# A helical minibinder against a YhcH/YjgK/YiaL family protein

This site on a YhcH/YjgK/YiaL family protein poses a problem of mixed chemistry. Its strands and loops display aromatic and aliphatic side chains among lysines and carboxylates, so a partner must cover hydrophobic surface while accommodating nearby charges. The structures and binding outcomes described here were all computed, not measured in an assay.

Target sequence: MIIDKIENYSLYANLTERLAKGFEFIKNTDLFQIEPGTYEIDNKAVFAIVQDYDTKEIKDCILEGHTKYIDIQYVIEGTELMGVTTKKDQKVLTSDLDKDYTFYEGETAYLRLETGMFTVFFPDDLHRPCVQAGESSRVKKVVVKVQI

Starting minibinder, 75 residues: SRLRMRAFKREVDALAAQFQNGEVSKEEARQKVLELFERYVPMASNSTEGDQDTYEQVKFFTVVYVAFKHEYLGE

Folding the sequences together gives this model.
Amino acid sequence: MIIDKIENYSLYANLTERLAKGFEFIKNTDLFQIEPGTYEIDNKAVFAIVQDYDTKEIKDCILEGHTKYIDIQYVIEGTELMGVTTKKDQKVLTSDLDKDYTFYEGETAYLRLETGMFTVFFPDDLHRPCVQAGESSRVKKVVVKVQI
Amino acid sequence: SRLRMRAFKREVDALAAQFQNGEVSKEEARQKVLELFERYVPMASNSTEGDQDTYEQVKFFTVVYVAFKHEYLGE
């Protein structure tokens, strides 16, 4: 798992060619003006999902993981808490391996993510997004999916 | 999509009211909420609106299902 500010992206961008493409998209796109939606970067190998949502209480958020894609999650605007834990023996609630998601029950530690921060989640990095930091607030985020 | 998620929430809320009014037992409520969840999840998988829409619907159904179990069933 990686957590950092966007200014430090070059420390991680060259881990793989596809990760570099993901960070290049984040650096070179006018993310403040981009509309929510799905954007191809390298066909199915690298693509972005731009999201705009209100944060919620912990009870309305779910722990999830992915096995086919790495997540680069970049906060364009706003603040959220991100629950994190390593995949081990958590109870599976729902799974669709073809669509690359699994939902889990489990305890998490929480990271505070703010405008200009990013995370990189590998397959064993389970995460609970969308948790409010105090009161509910608006978040604009991009999730770049990077195929392994 | 939005309509299907709202329909699921309405059915779960109706079940919650039946449980709170004593019309169904705790064990009946557990069985019924699971049946609702198992009915709706495949509907999301049959969506023509794409994989991201399916993901959002199944995520919503899972959250509502878990919340019902915690709130009413002590789980």

In the starting model, the binder's third helix lay across the site. Each trial changed the best design so far, called the template. Target residues are identified as such, and all others belong to the binder.

## Trial 1: T62R

T62, on helix 3, sat against target I62, L93 and F103 and hydrogen-bonded to target T94. When T62R was introduced, the predicted complex was far weaker. No reliable pose emerged, but a long, charged arginine probably could not fit among those hydrophobic side chains.

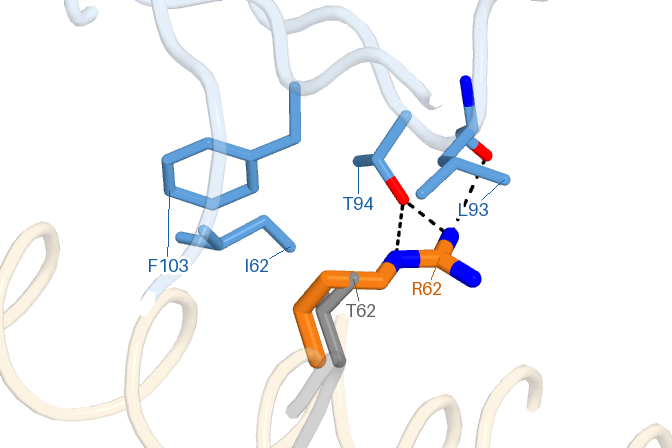
T62R beside target I62, L93, T94 and F103, with the old side chain gray, the new one orange and target residues blue. Throughout, dashed lines are the polar contacts of just the one model drawn; the discussion ignores those that don't recur across predictions.

## Trial 2: F37D and E56L

F37, on helix 2, grazed target T94, and E56, on helix 3, just reached target Q51. The F37D/E56L variant was predicted to bind far less tightly than the template. It could not be placed with confidence. Such marginal contacts hardly explain the loss; replacing a ring with a charge may have disturbed the binder's own packing, but neither change was tested alone.

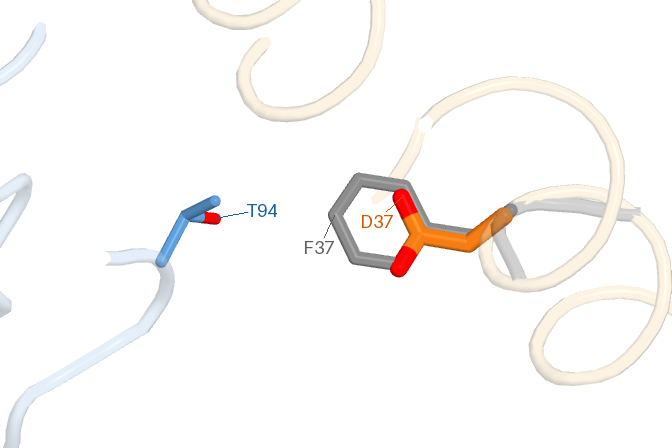
F37D near target T94, with the variant laid onto the template's pose.

## Trial 3: D51V and Y55V

On helix 3, D51 lay against target K99, while Y55 touched target E64, Y101 and F103 and hydrogen-bonded to that glutamate. D51V with Y55V gave a loss in predicted affinity. V51 still met the lysine, but V55 reached only target Y101. Losing the tyrosine's reach and hydroxyl was a plausible cause, though the missing aspartate may also have mattered.

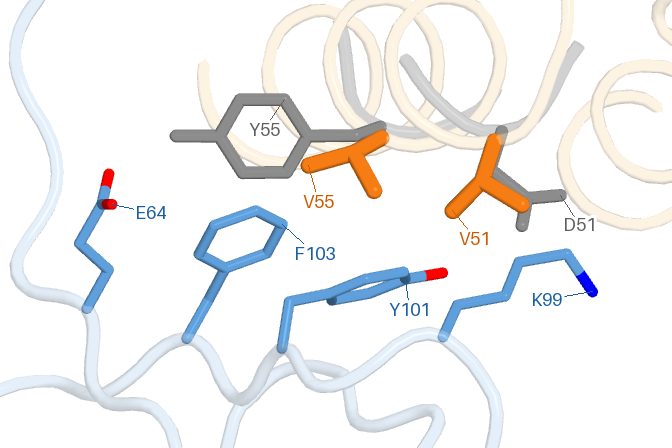
Y55V and D51V with target E64, K99, Y101 and F103.

## Trial 4: Q52N and Y55I

Next came Q52N, at a helix 3 residue resting on target I49, and Y55I, at the tyrosine spanning target E64, Y101 and F103. The pair badly hurt predicted binding and left no trustworthy pose. Isoleucine, like valine, lacks both ring and hydroxyl, which may have contributed alongside the shortening at position 52.

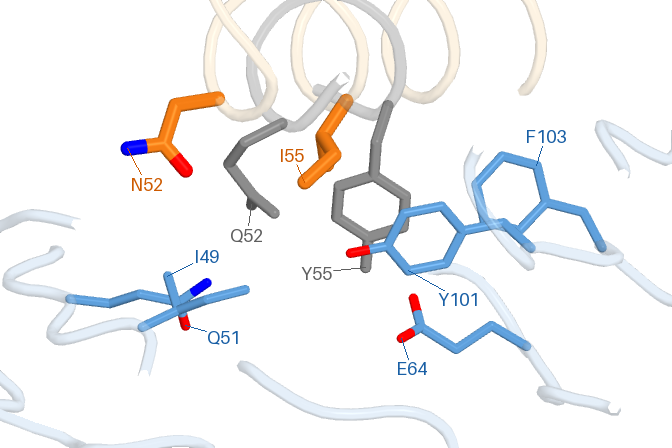
Y55I and Q52N with target I49, Q51, E64, Y101 and F103.

## Trial 5: Q52Y and V63T

Q52 touched target I49, and V63, farther along helix 3, met the target loop at D60 and I62. With Q52Y and V63T introduced, the modelled complex was tighter, and this variant became the template.

Y52 kept target I49 and added a hydrogen bond to target Q51, while T63 lay against target D60 and C61. Either the new bond or a more polar side chain beside the aspartate could have helped.

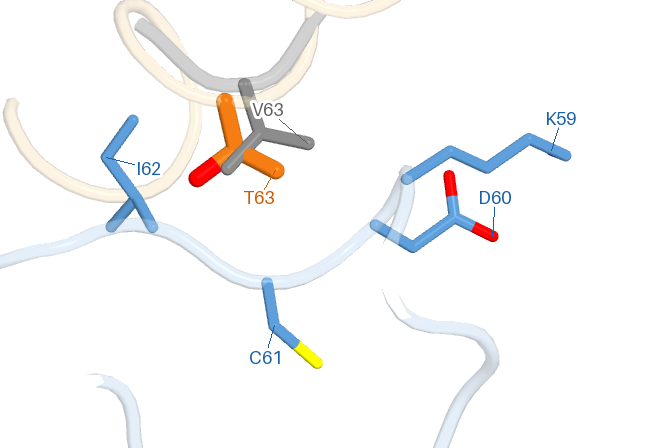
V63T beside target K59, D60, C61 and I62.

## Trial 6: V41R and D51L

V41, on helix 2, had no lasting contact with the target, and D51 leaned on target K99. The V41R/D51L variant was computed to bind less tightly than the template. R41 found no partner, L51 stayed against the lysine, and F37 lost its packing against target T94. Removing a negative charge near the lysine or unsettling helix 2 might account for the result.

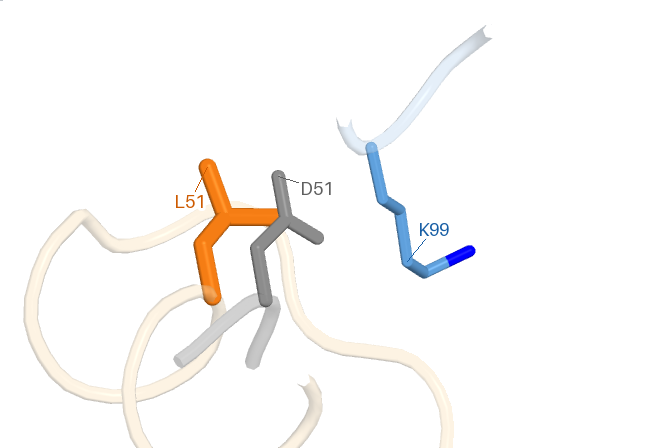
D51L beside target K99.

## Trial 7: F37S

In this template, F37 rested against target T94. F37S left predicted affinity about level and was not carried forward. The serine made no persistent contact with the target, which suggested that the ring was contributing little at this stage.

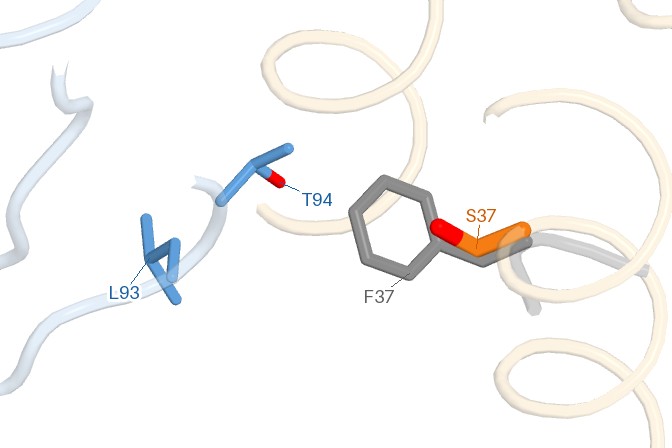
F37S with target L93 and T94.

## Trial 8: T62A

Consider T62A, which trimmed the threonine that touched target I62, L93 and F103 and hydrogen-bonded to target T94. It helped predicted binding and entered the template.

A62 retained only target I62 and F103, and V58 also lost touch with target T94. In exchange, F37 and Y65 settled onto target L93, and V66 onto target E105. The smaller side chain probably let the binder reseat, gaining packing worth more than the hydrogen bond.

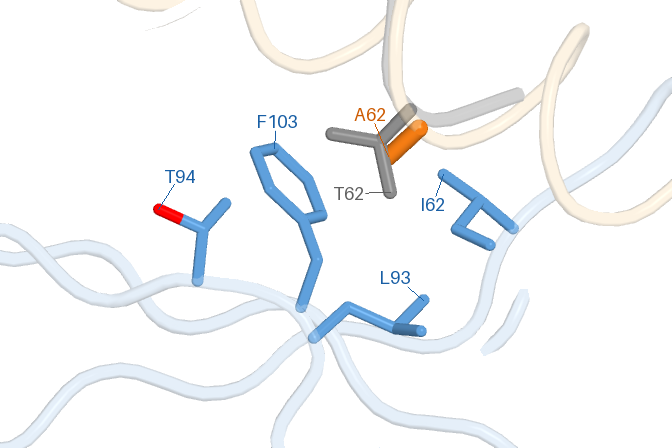
T62A among target I62, L93, T94 and F103.

## Trial 9: D51Q and Y52Q

D51 contacted target K99, while Y52 lay on target I49 and hydrogen-bonded to target Q51. When D51Q and Y52Q were introduced, predicted binding was little different, and the template stood.

The binder's new Q51 touched target K99 and hydrogen-bonded to its backbone, and S45 gained a backbone hydrogen bond with the same lysine. Q52 only brushed target I49 and Q51. Gains at one position may have offset losses at the other.

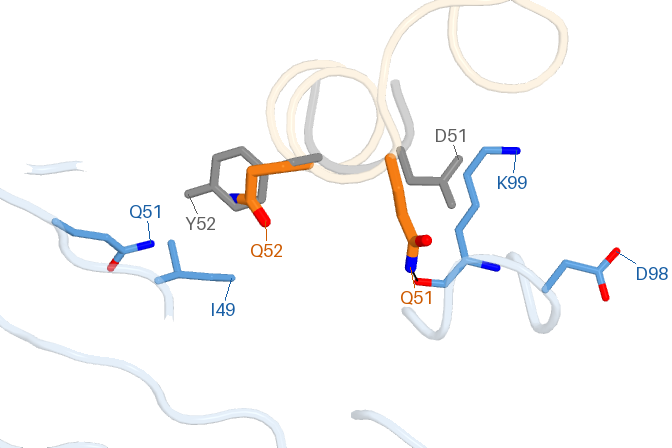
Y52Q and D51Q with target I49, Q51, D98 and K99.

## Trial 10: Y52H and Y65A

Y52 engaged target I49 and Q51, and Y65, on helix 3, covered target L93. The Y52H/Y65A variant was expected to bind less tightly than the template. H52 kept the isoleucine contact without the hydrogen bond, and A65 no longer held onto the target. Uncovering the leucine was a reasonable explanation, although the two effects could not be separated.

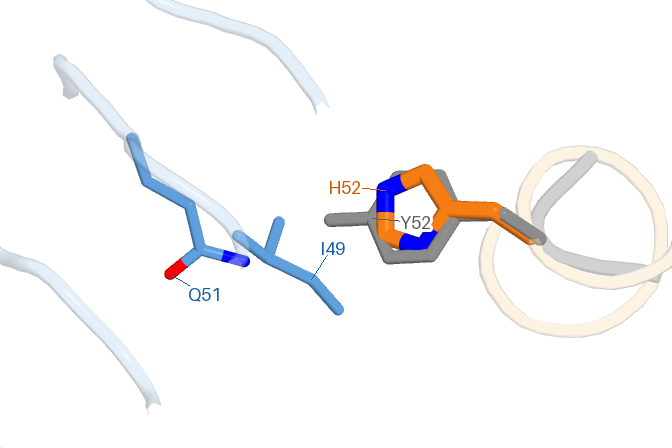
Y52H beside target I49 and Q51.

## Trial 11: S45T and Y55M

S45, on helix 2, skimmed target D96, K99 and Y101, and Y55 bridged target E64, Y101 and F103. S45T with Y55M lowered predicted affinity. T45 behaved much like serine, whereas M55 kept only target Y101. This again suggested that a merely hydrophobic side chain could not replace the tyrosine's ring and hydrogen bond.

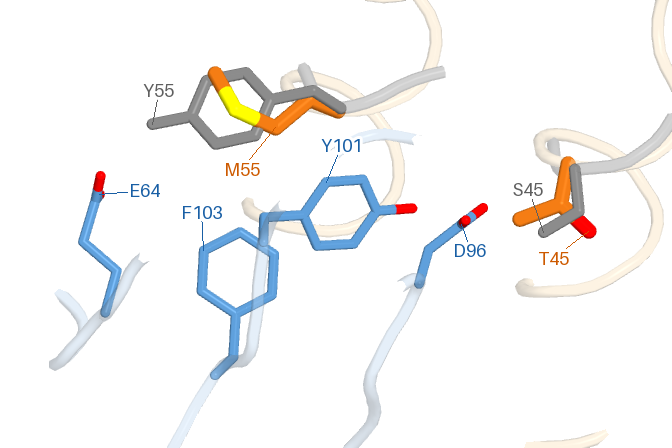
Y55M and S45T with target E64, D96, Y101 and F103.

## Trial 12: K59W

Now take K59W. The binder's K59, on helix 3, ran along target I62 and F103 and formed a salt bridge with target E64. The change hurt predicted binding. W59 kept both hydrophobic contacts and added target C61, but the salt bridge was gone. Extra surface apparently did not repay the lost charge pair.

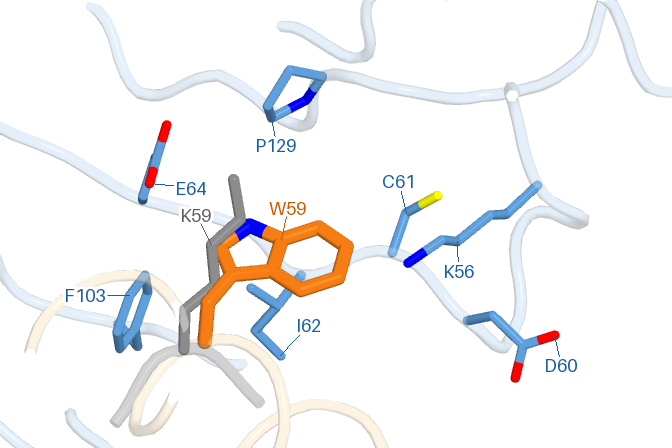
K59W with target C61, I62, E64, F103 and their neighbours.

## Trial 13: S45R and Y52F

S45 lay at the fringe of target D96, K99 and Y101, and Y52 held target I49 and Q51. With S45R and Y52F in place, the modelled complex was about as tight, and neither change was kept.

R45 formed a salt bridge with target D96 and a hydrogen bond to the backbone of target S95. However, F52 only grazed the tyrosine's partners, and packing lapsed between T54 and target K99 and between Y55 and target E64. These effects may have cancelled.

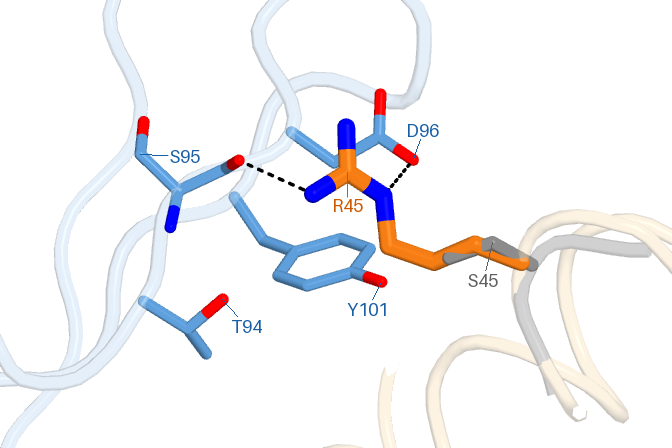
S45R beside target T94, S95, D96 and Y101.

## Trial 14: Y52R and T54V

Y52 touched target I49 and hydrogen-bonded to target Q51, while T54, also on helix 3, met target K99. The Y52R/T54V variant was predicted to bind more tightly than the template and replaced it.

R52 kept target I49 but lost the hydrogen bond, and V54 stayed on the lysine, so the contacts did not explain the gain. Valine may better suit the lysine's aliphatic stem, but neither change was isolated.

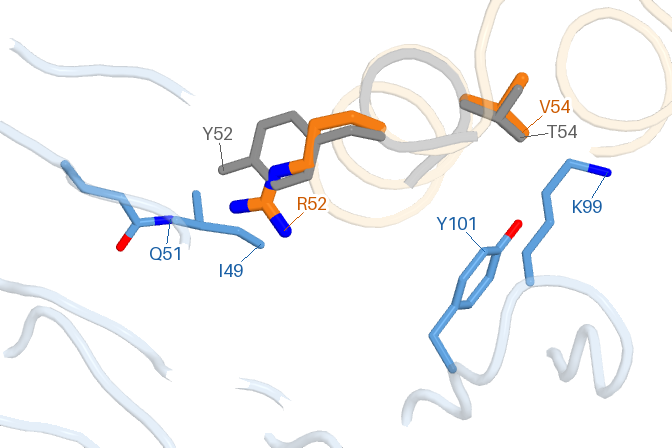
Y52R and T54V with target I49, Q51, K99 and Y101.

## Trial 15: D51L

D51 still rested against target K99. D51L, this time alone, brought a loss in predicted affinity. L51 preserved the contact, and S45 even gained a backbone hydrogen bond with that lysine. Since glutamine had been tolerated in a pair, whereas the valine and leucine variants all fell behind, the position probably preferred a polar side chain beside the target's charge.

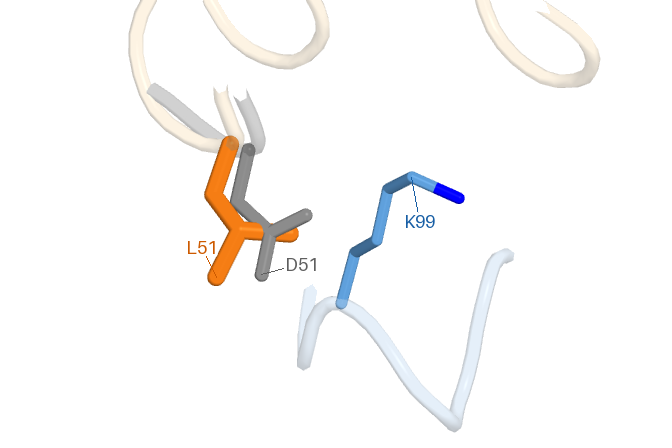
D51L next to target K99.

## Trial 16: Y65L and E71V

Turning to Y65L and E71V, both on helix 3, the tyrosine lay over target L93 and the glutamate had no regular partner on the target. Together the changes greatly hurt predicted binding. Without a dependable pose, the cause remained unclear. Losing the ring would fit trial 10, but valine, a poor helix former, might also have destabilised the binder.

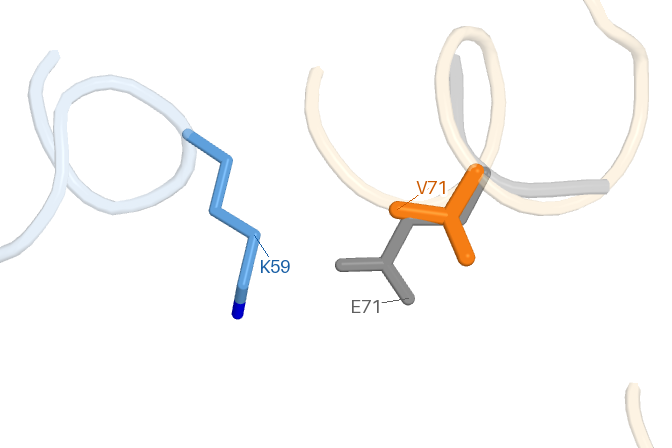
E71V and target K59, with the variant laid onto the template's pose.

## Trial 17: S45E and K59L

S45 lightly touched target D96 and K99, and the binder's K59 paired with target E64 while lying along target I62 and F103. When S45E and K59L were introduced, the predicted complex was weaker.

L59 kept the packing but lost the salt bridge, as tryptophan had. E45 gained a hydrogen bond to target Y101 and a backbone one with target K99, yet sat near the like charge of target D96. Both electrostatic costs may have contributed.

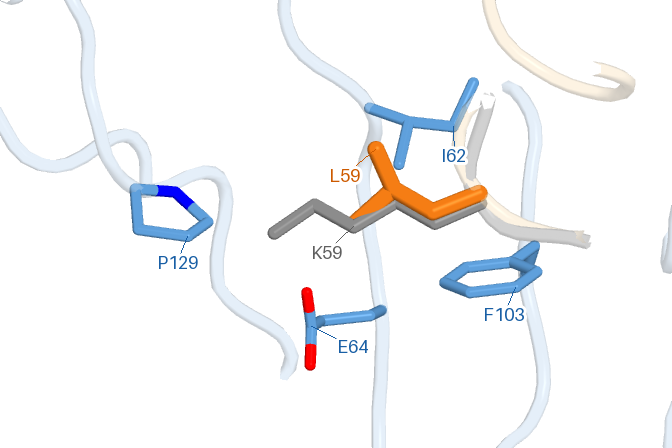
K59L among target I62, E64, F103 and P129.

## Trial 18: F37V

F37 now lay against both target L93 and T94. The F37V variant was computed to bind far less tightly than the template. V37 made no sustained contact with the target. Serine had been tolerated in trial 7, before T62A brought the ring onto target L93, so the phenylalanine may have mattered more after that shift. Branched valine may also have suited helix 2 poorly.

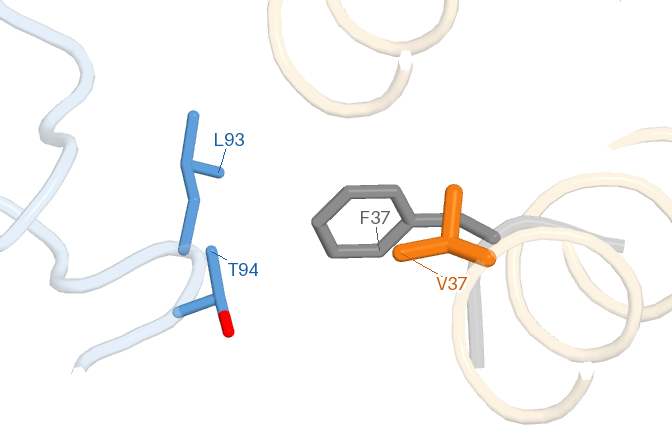
F37V with target L93 and T94.

## Trial 19: E49D and D53E

Neither E49, in a binder loop, nor D53, on helix 3, consistently touched the target. E49D with D53E left predicted affinity about the same, and the template was retained. The new side chains also stayed clear of the target, and with both charges preserved there was probably little to alter binding.

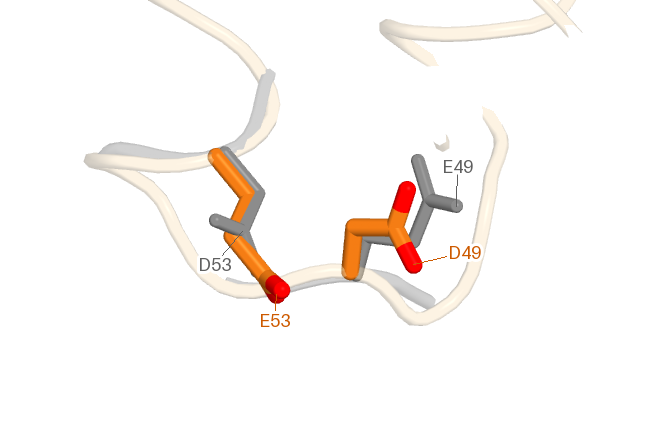
E49D and D53E, with no target residue close enough to be drawn.

## The final design and what the target wants

The best design was the template from trial 14, carrying Q52R, T54V, T62A and V63T relative to the start. It was predicted to bind far better than the starting design, with a confidently modelled interface.

Final sequence: SRLRMRAFKREVDALAAQFQNGEVSKEEARQKVLELFERYVPMASNSTEGDRDVYEQVKFFATVYVAFKHEYLGE

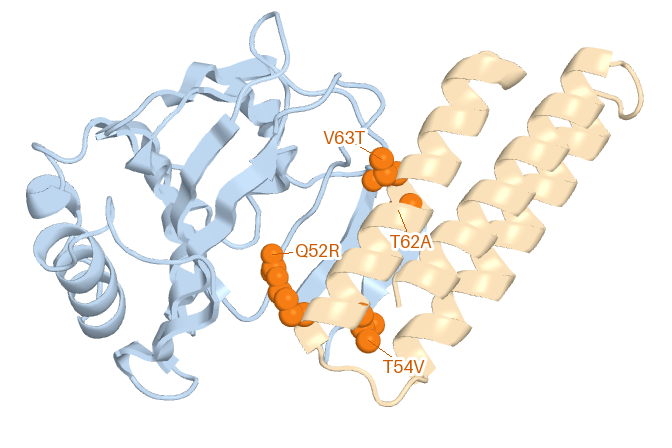
The final complex, with the target pale blue, the binder pale orange and side chains that differ from the start as orange spheres.

The predictions favored a helix covering target I62, L93, Y101 and F103 while supplying polar partners to target E64. Tyrosine at binder position 55 and lysine at 59 each did both jobs, and every variant replacing either fared worse. V58 and V66 extended the hydrophobic face. Position 62 did best with a small alanine, and with that in place the aromatic rings of F37 and Y65 appeared worth keeping against target L93.

At the rim, the predictions favored a polar residue at 51 beside target K99. Arginine at 52, valine at 54 and threonine at 63 all belonged to improved variants, although each arrived with another change. The things to avoid were a long, charged side chain at 62, aliphatic replacements at 51 or 55, loss of the positive charge at 59, and removal of the rings at 37 and 65 once they lay on target L93.